# Reshaping a nanobody against a YchJ family protein

The target is a YchJ family protein from Actinomycetes, possibly a single domain of it: SPTTKALYRERISAFVVGDAGYLLRTWHPATRPARLDVEGTADGPRWTGLEILTTTGGSAFHAEGTVAFRAHYTTADGPGVQEEHSRFLRHEGLWVYHSAL

Our starting binder is a 122-residue nanobody: QVQLQESGGGLVQAGGSLRLSCAVSGSIFSINNMDWYRQAPGKQRELVASLPQPPFTKYADSVKGRFTITRDNAKNTVYLQMNSLKPEDTAVYYCHARVSSLDDPDVAYDYWGQGTQVTVSS

Modelled complex:
């Protein structure tokens, strides 16, 4: 993907459909888990929306980027929101997910 | 150095609830993942809940639907909400984090808390 915003959206989609291979291929090798069992979202919150709040870097000309986002969800107890801040790096010319800030 | 401190354990009746907390403190860092493990007497330590890439979670089959892992980024704290507790949940619960230095993204370290006892009486 050409930007960290695009990569993040693709990784969310891969997580929803259970594409562990894509997630592992787009994960920095120093932080990547050895195995990733991606069970569907049936047992967890039902994700209803994603809102990118801010980014730093992440263009074709940057070596590092961050994405802050708000994930909206529902549970049996009602709606909720979770804010996260993710770090992305270039690895072998491609953007990969590194870690949470 | 990074330090993990668990709290919130104790004695509870079956069917009850507890919320465990794990505060992460120390030098500048980024978090690869945070997990909760538990160890019952005579058994091996087992993964209970994992946060491999926030906000995504994974749970052991034995706790699905009853336990929830969450993170409060402002407080650098991860929680384990435990509902509908059973005597089989009795164990020492450990917080684990794999953490990277911001200065060297190629190096990560594993940190463990000291553990907190959870005892569920029948």
């Amino acid at each position: 993907s050409p930007t960290t915003k695009a990569l993040y959206r693709e990784r969310i989609s891969a997580f929803v459909v259970g594409d562990a291979g894509y997630l592992l291929r787009t994960w920095h090798p120093a932080t990547r888990p050895a195995r990733l069992d991606v069970e569907g979202t049936a047992d967890g919150p039902r994700w209803t929306g994603l809102e990118i709040l801010t980014t730093t870097g992440g263009s074709a000309f940057h070596a590092e980027g961050t994405v802050a986002f708000r994930a909206h969800y529902t549970t049996a107890d009602g709606p909720g929101v979770q804010e996260e801040h993710s770090r992305f790096l270039r690895h072998e010319g491609l953007w990969v997910y590194h870690s949470a800030l | 150095q990074v330090q993990l401190q668990e709290s919130g354990g104790g004695l509870v009746q079956a069917g009850g609830s507890l919320r465990l907390s794990c505060a992460v403190s120390g030098s500048i860092f980024s978090i690869n993942n945070m997990d909760w493990y538990r160890q019952a007497p005579g058994k091996q330590r087992e993964l209970v809940a994992s946060l491999p890439q926030p906000p995504f979670t994974k749970y052991a089959d034995s706790v699905k639907g009853r336990f929830t892992i969450t993170r409060d980024n402002a407080k650098n704290t991860v929680y384990l909400q435990m509902n509908s507790l059973k005597p089989e949940d009795t164990a020492v619960y450990y917080c684990h984090a794999r953490v990277s230095s911001l200065d060297d993204p190629d190096v990560a370290y594993d940190y463990w808390g000291q553990g907190t006892q959870v005892t569920v009486s029948s």

The site spans the target's helical residues I12 and F15, strand residues including W47, F69 and E84, and neighboring loops. The nanobody initially meets it mostly through CDR2. Numbering is sequential along each chain, rather than by an antibody scheme. Every structure and binding change here comes from a computational model, not from observation.

## 1. Positions 52, 55 and 100

We begin with P to R at position 52, P to L at 55 and S to G at 100. In CDR2, P52 grazes target W27, while P55 packs against target W47, F69 and A71. In CDR3, S100 brushes target T31. The modelled interface after these mutations is much less stable. No reliable pose emerges, and we cannot single out a culprit.

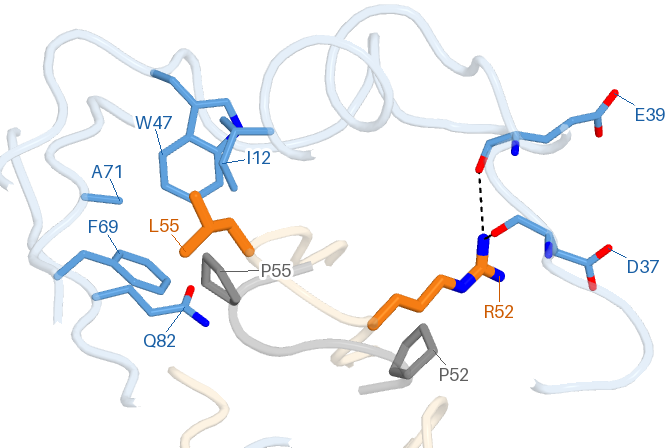
P to R at 52 and P to L at 55 near target W47, F69 and A71, with old side chains gray, new ones orange and target residues blue. Here and below, any dashes link polar atoms that lie close in one sampled model; the text goes by what most predictions agree on, which may be fewer bonds.

## 2. Positions 30, 32 and 56

Next come S to E at position 30, N to Q at 32 and F to I at 56. In CDR1, S30 skims target S99 and A100, and N32 rests on target T31 and S99. CDR2's F56 lies against target I12 and F15. With these mutations, predicted binding appears greatly diminished. The placement is uncertain, though losing an aromatic ring beside hydrophobic residues could contribute.

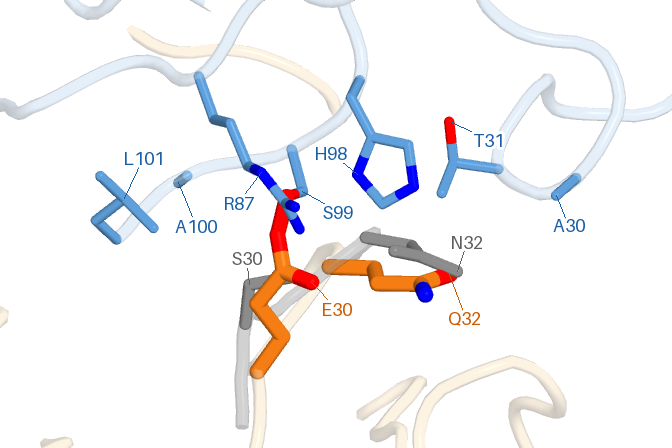
S to E at 30 and N to Q at 32, near target T31, S99 and A100.

## 3. Positions 31, 98 and 100

Here we have I to V at position 31, R to D at 98 and S to K at 100. The originals only graze target A100, A30 and T31, respectively. This variant is predicted to fall far below the running best. It has no dependable pose, and such light contacts do not explain the loss.

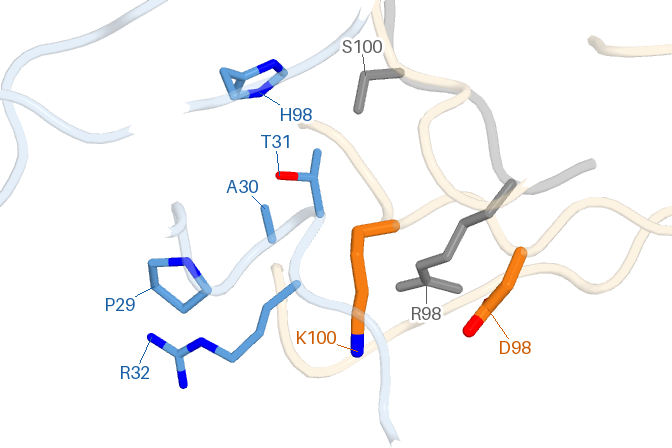
R to D at 98 and S to K at 100, near target A30 and T31.

## 4. Position 54

Now take P to G at position 54, where the proline sits against target E84 and A100. The computed interface is less stable, with no trustworthy pose. Glycine removes a packing surface and frees the backbone, so CDR2 may lose its shape.

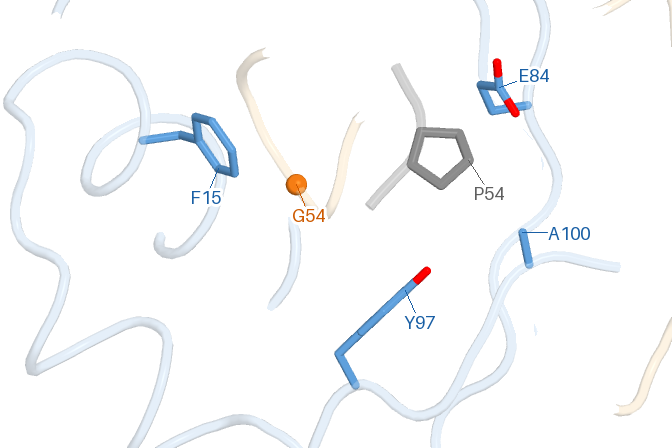
P to G at 54, overlaid on the earlier pose, near target E84 and A100.

## 5. Positions 32 and 100

This variant pairs N to Q at position 32 with S to E at 100, both beside target T31. Predicted binding appears sharply diminished, and the pose is unresolved. Both variants carrying Q32 fare badly, but neither isolates it.

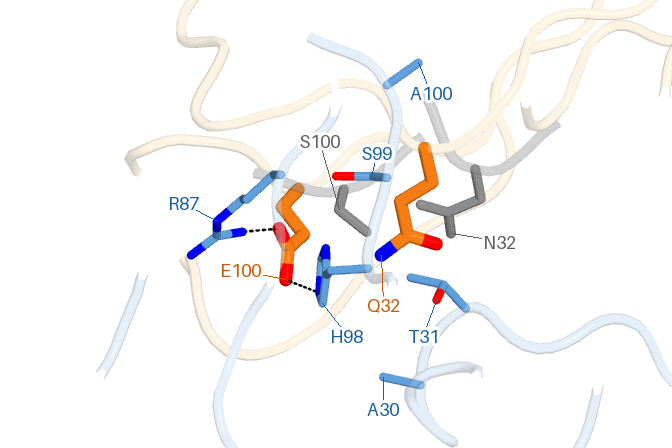
N to Q at 32 and S to E at 100, near target T31 and S99.

## 6. Positions 30, 98 and 100

Consider S to I at position 30, R to W at 98 and S to N at 100. S30 lightly touches target S99 and A100, while the other two skim target A30 and T31. The model puts this set far behind the running best. Crowding is conceivable, but without a credible pose we cannot tell.

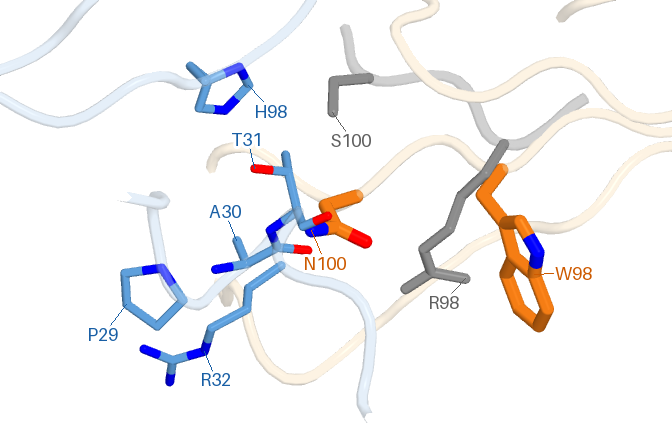
R to W at 98 and S to N at 100, overlaid on the earlier pose, near target A30 and T31.

## 7. Positions 33 and 52

We turn to N to A at position 33 and P to I at 52. N33 has no consistent partner, and P52 just reaches target W27. The modelled interface is more stable, making this the running best. A33 also lacks a steady contact, while I52 packs against target F15. That hydrophobic pairing may help, although the mutations are not separated.

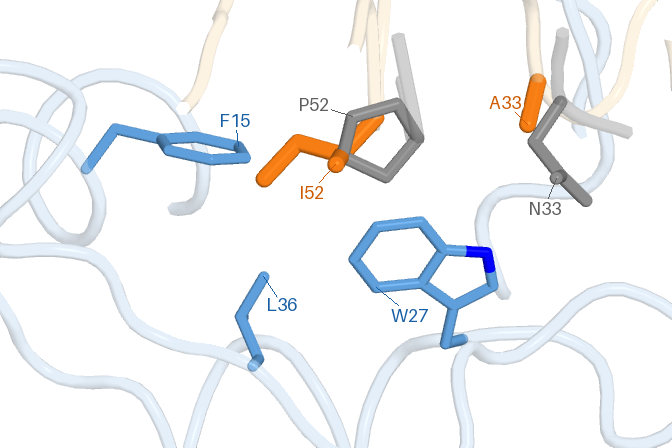
N to A at 33 and P to I at 52, near target F15, W27 and L36.

## 8. Positions 52 and 102

On that design, we try I to K at position 52 and L to Y at 102. I52 leans on target F15, and the backbone of CDR3's L102 hydrogen-bonds to target R87. Predicted binding appears greatly diminished, with no convincing pose. Like arginine earlier, lysine may put charge in a hydrophobic spot, but neither is tested alone.

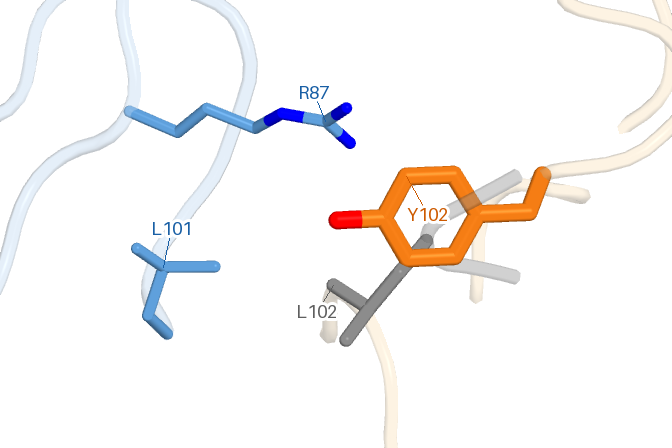
L to Y at 102, overlaid on the earlier pose, near target R87 and L101.

## 9. Position 101

Next is S to E at position 101, where serine grazes target R87. The variant roughly matches the running best in the model and is not kept. Glutamate also only grazes R87, so the opposite charges apparently form no useful pair.

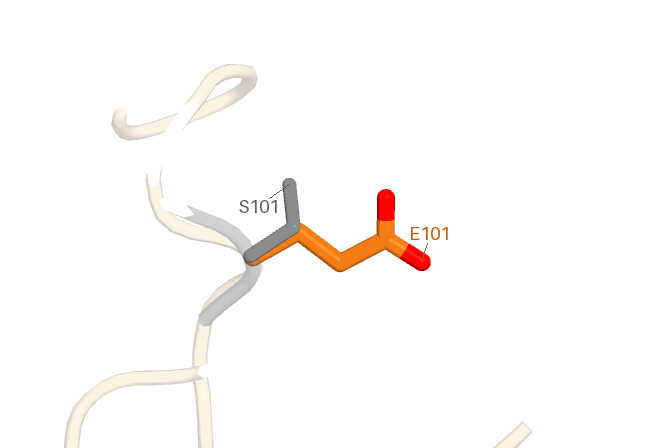
S to E at 101, with no target residue close enough to draw.

## 10. Position 100

With S to T at position 100, we alter a residue that brushes target T31 and H98. The computed interface is about as stable as before, and serine stays. Threonine keeps those light contacts. Nanobody F29 gains packing on target H98, while nanobody N73 and L102 lose hydrogen bonds, perhaps offsetting it.

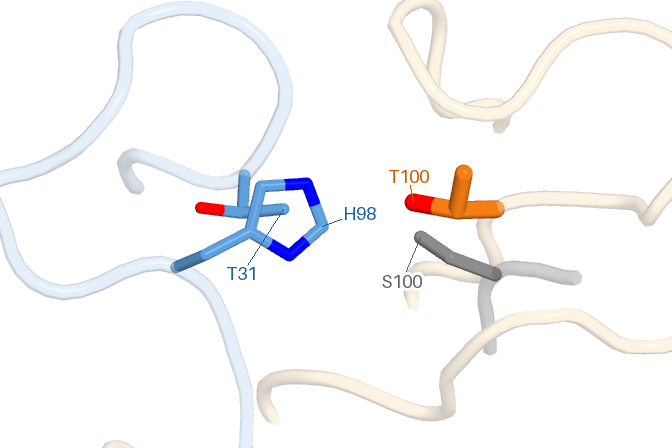
S to T at 100, near target T31 and H98.

## 11. Position 58

Back in CDR2, we take K to H at position 58. The lysine has only glancing contact with target R35 and D37. Predicted binding appears enhanced, and this becomes the running best. Histidine packs against R35, and its compact, mostly neutral ring may suit an arginine neighbor better than a positive charge does. Nanobody I52 gains target W27 and P33, while nanobody Q53 trades contacts with target R11, F15 and W27 for a hydrogen bond to S86.

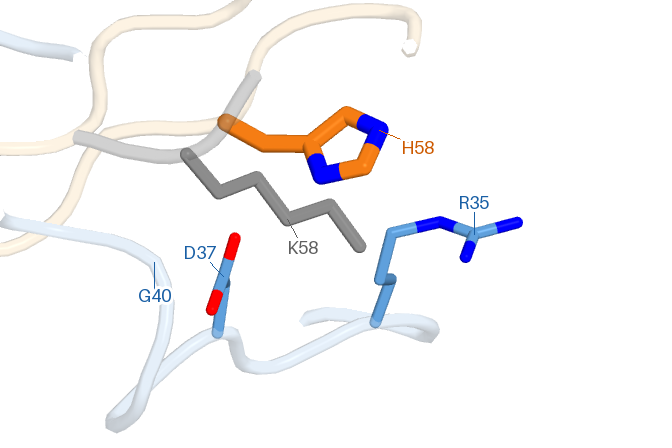
K to H at 58, near target R35 and D37.

## 12. Positions 54 and 55

Now come P to A at position 54 and P to F at 55. P54 contacts target W47, A71, Q82 and E84, and P55 contacts target F15 and W47. The pair is predicted to underperform the running best. F55 actually reaches further, adding target I12, L50, F69 and A71, while A54 packs on target F69 and Q82. But nanobody Q53 loses hydrogen bonds to target S86 and Y97, suggesting that loop geometry outweighs extra contact.

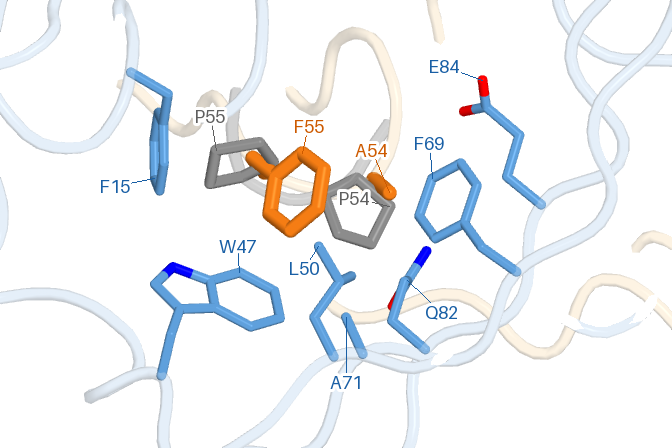
P to A at 54 and P to F at 55, near target F15, W47, F69 and E84.

## 13. Positions 31, 55 and 100

This set is I to T at position 31, P to I at 55 and S to D at 100. I31 shares a backbone hydrogen bond with target A100, P55 rests on target F15 and W47, and S100 skims target T31 and H98. The modelled interface is much less stable. No firm pose remains to apportion the loss.

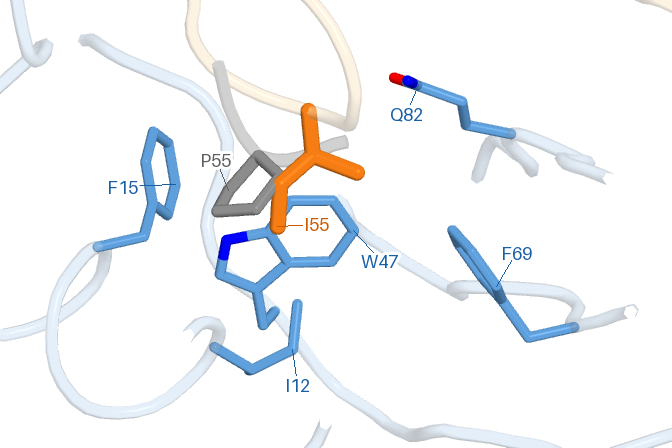
P to I at 55, near target I12, F15 and W47.

## 14. Position 58

We try H to Y at position 58, where histidine lies against target R35. Predicted binding appears diminished. Tyrosine still meets R35, but its larger ring may displace CDR2. Nanobody Q53 swaps its hydrogen bond from target Y97 to R11, and nanobody P54 and Y59 lose target A71 and G44, respectively.

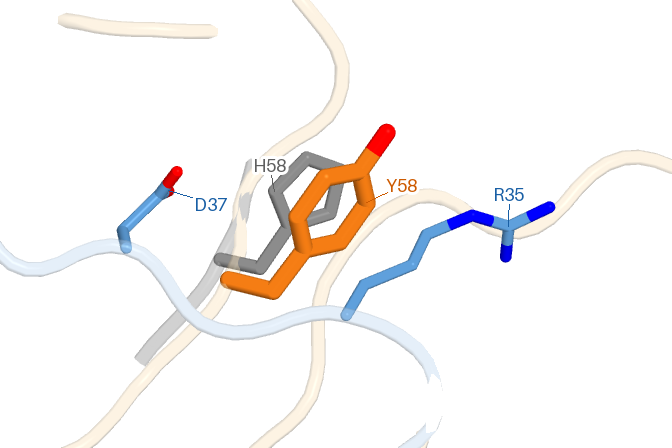
H to Y at 58, near target R35 and D37.

## 15. Positions 101, 102 and 108

In CDR3, we combine S to E at position 101, L to M at 102 and A to P at 108. S101 grazes target R87, L102 bonds to it through the backbone, and A108 has no steady partner. The set is predicted to outperform the running best, and all three are carried forward. M102 keeps the bond and packs against target R87 and L101, E101 stays peripheral, and P108 brushes target A30. Nanobody P55 also gains target I12 and L50. Methionine's flexible reach or proline's stiffness may help, but neither is isolated.

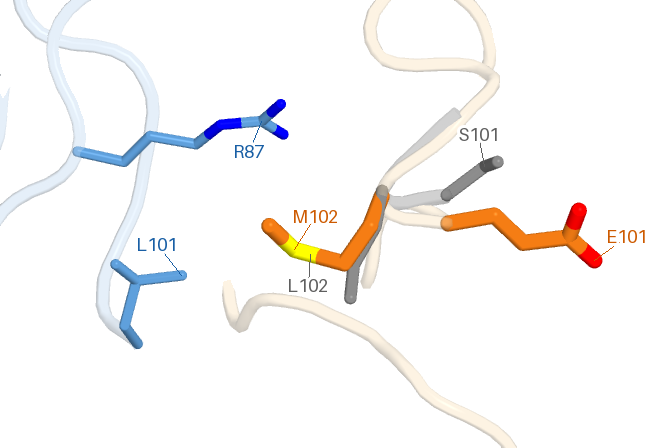
S to E at 101 and L to M at 102, near target R87 and L101.

## 16. Position 105

Take P to G at position 105. This CDR3 proline packs against target L89 and H98, and its backbone hydrogen-bonds to H98. The computed interface is far less stable. Glycine holds no lasting contact, and nanobody M102 loses its bond to target R87. The proline probably supplies both packing and loop rigidity.

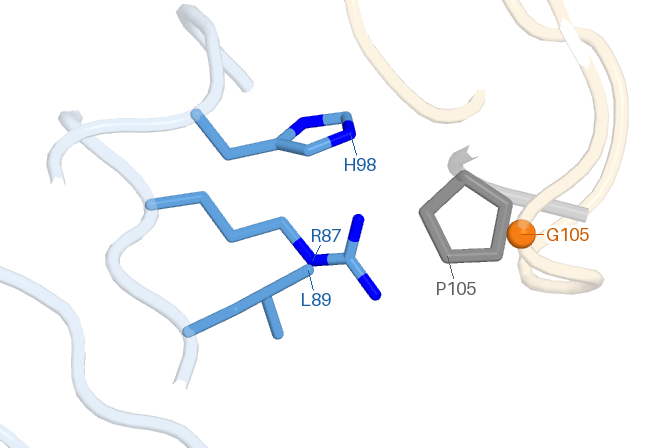
P to G at 105, near target R87, L89 and H98.

## 17. Position 55

Here is P to I at position 55 alone. The proline nestles among target I12, F15, W47 and L50, with a backbone hydrogen bond to W47. Predicted binding appears diminished. Isoleucine keeps that bond but loses I12 and L50, and nanobody Q53 loses target F69 and E84. As with the earlier replacements, hydrophobicity seems no substitute for proline's shape.

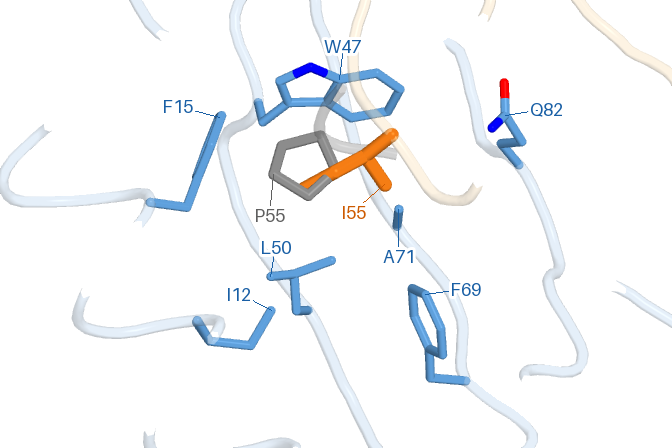
P to I at 55, near target I12, F15, W47 and L50.

## What this target wants

The best design overall is variant 15: QVQLQESGGGLVQAGGSLRLSCAVSGSIFSINAMDWYRQAPGKQRELVASLIQPPFTHYADSVKGRFTITRDNAKNTVYLQMNSLKPEDTAVYYCHARVSEMDDPDVPYDYWGQGTQVTVSS

It carries A33, I52, H58, E101, M102 and P108. Its predicted binding is far better than the start's, with a confidently modelled interface.

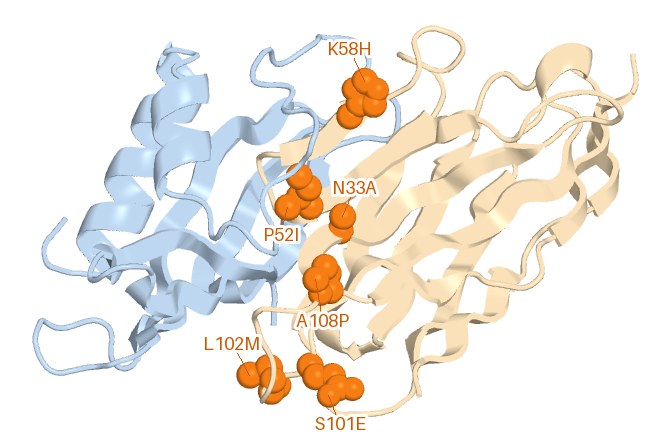
The final complex, with the target pale blue, the nanobody pale orange and changed side chains as orange spheres.

The predictions favor a rigid, largely hydrophobic CDR2. Nanobody P54 and P55 fit around target W47, I52 meets target W27 and P33, and F56 covers target F15, L23, W27 and L36. Among them, polar Q53 hydrogen-bonds to target E84, S86 and Y97. At nanobody position 58, histidine is preferred to lysine or tyrosine.

In CDR3, the models favor P105 against target L89 and H98, and accommodate flexible M102 beside target R87. Nanobody I31 adds a backbone bond to target A100, and framework R71 forms a salt bridge with target E84.

Above all, the predictions argue against replacing the nanobody's prolines at 54, 55 and 105, even for side chains that touch more of the target. More tentatively, since the evidence comes from combined mutations, they discourage positive charge at 52, glutamine at 32, and straying from serine or threonine at 100.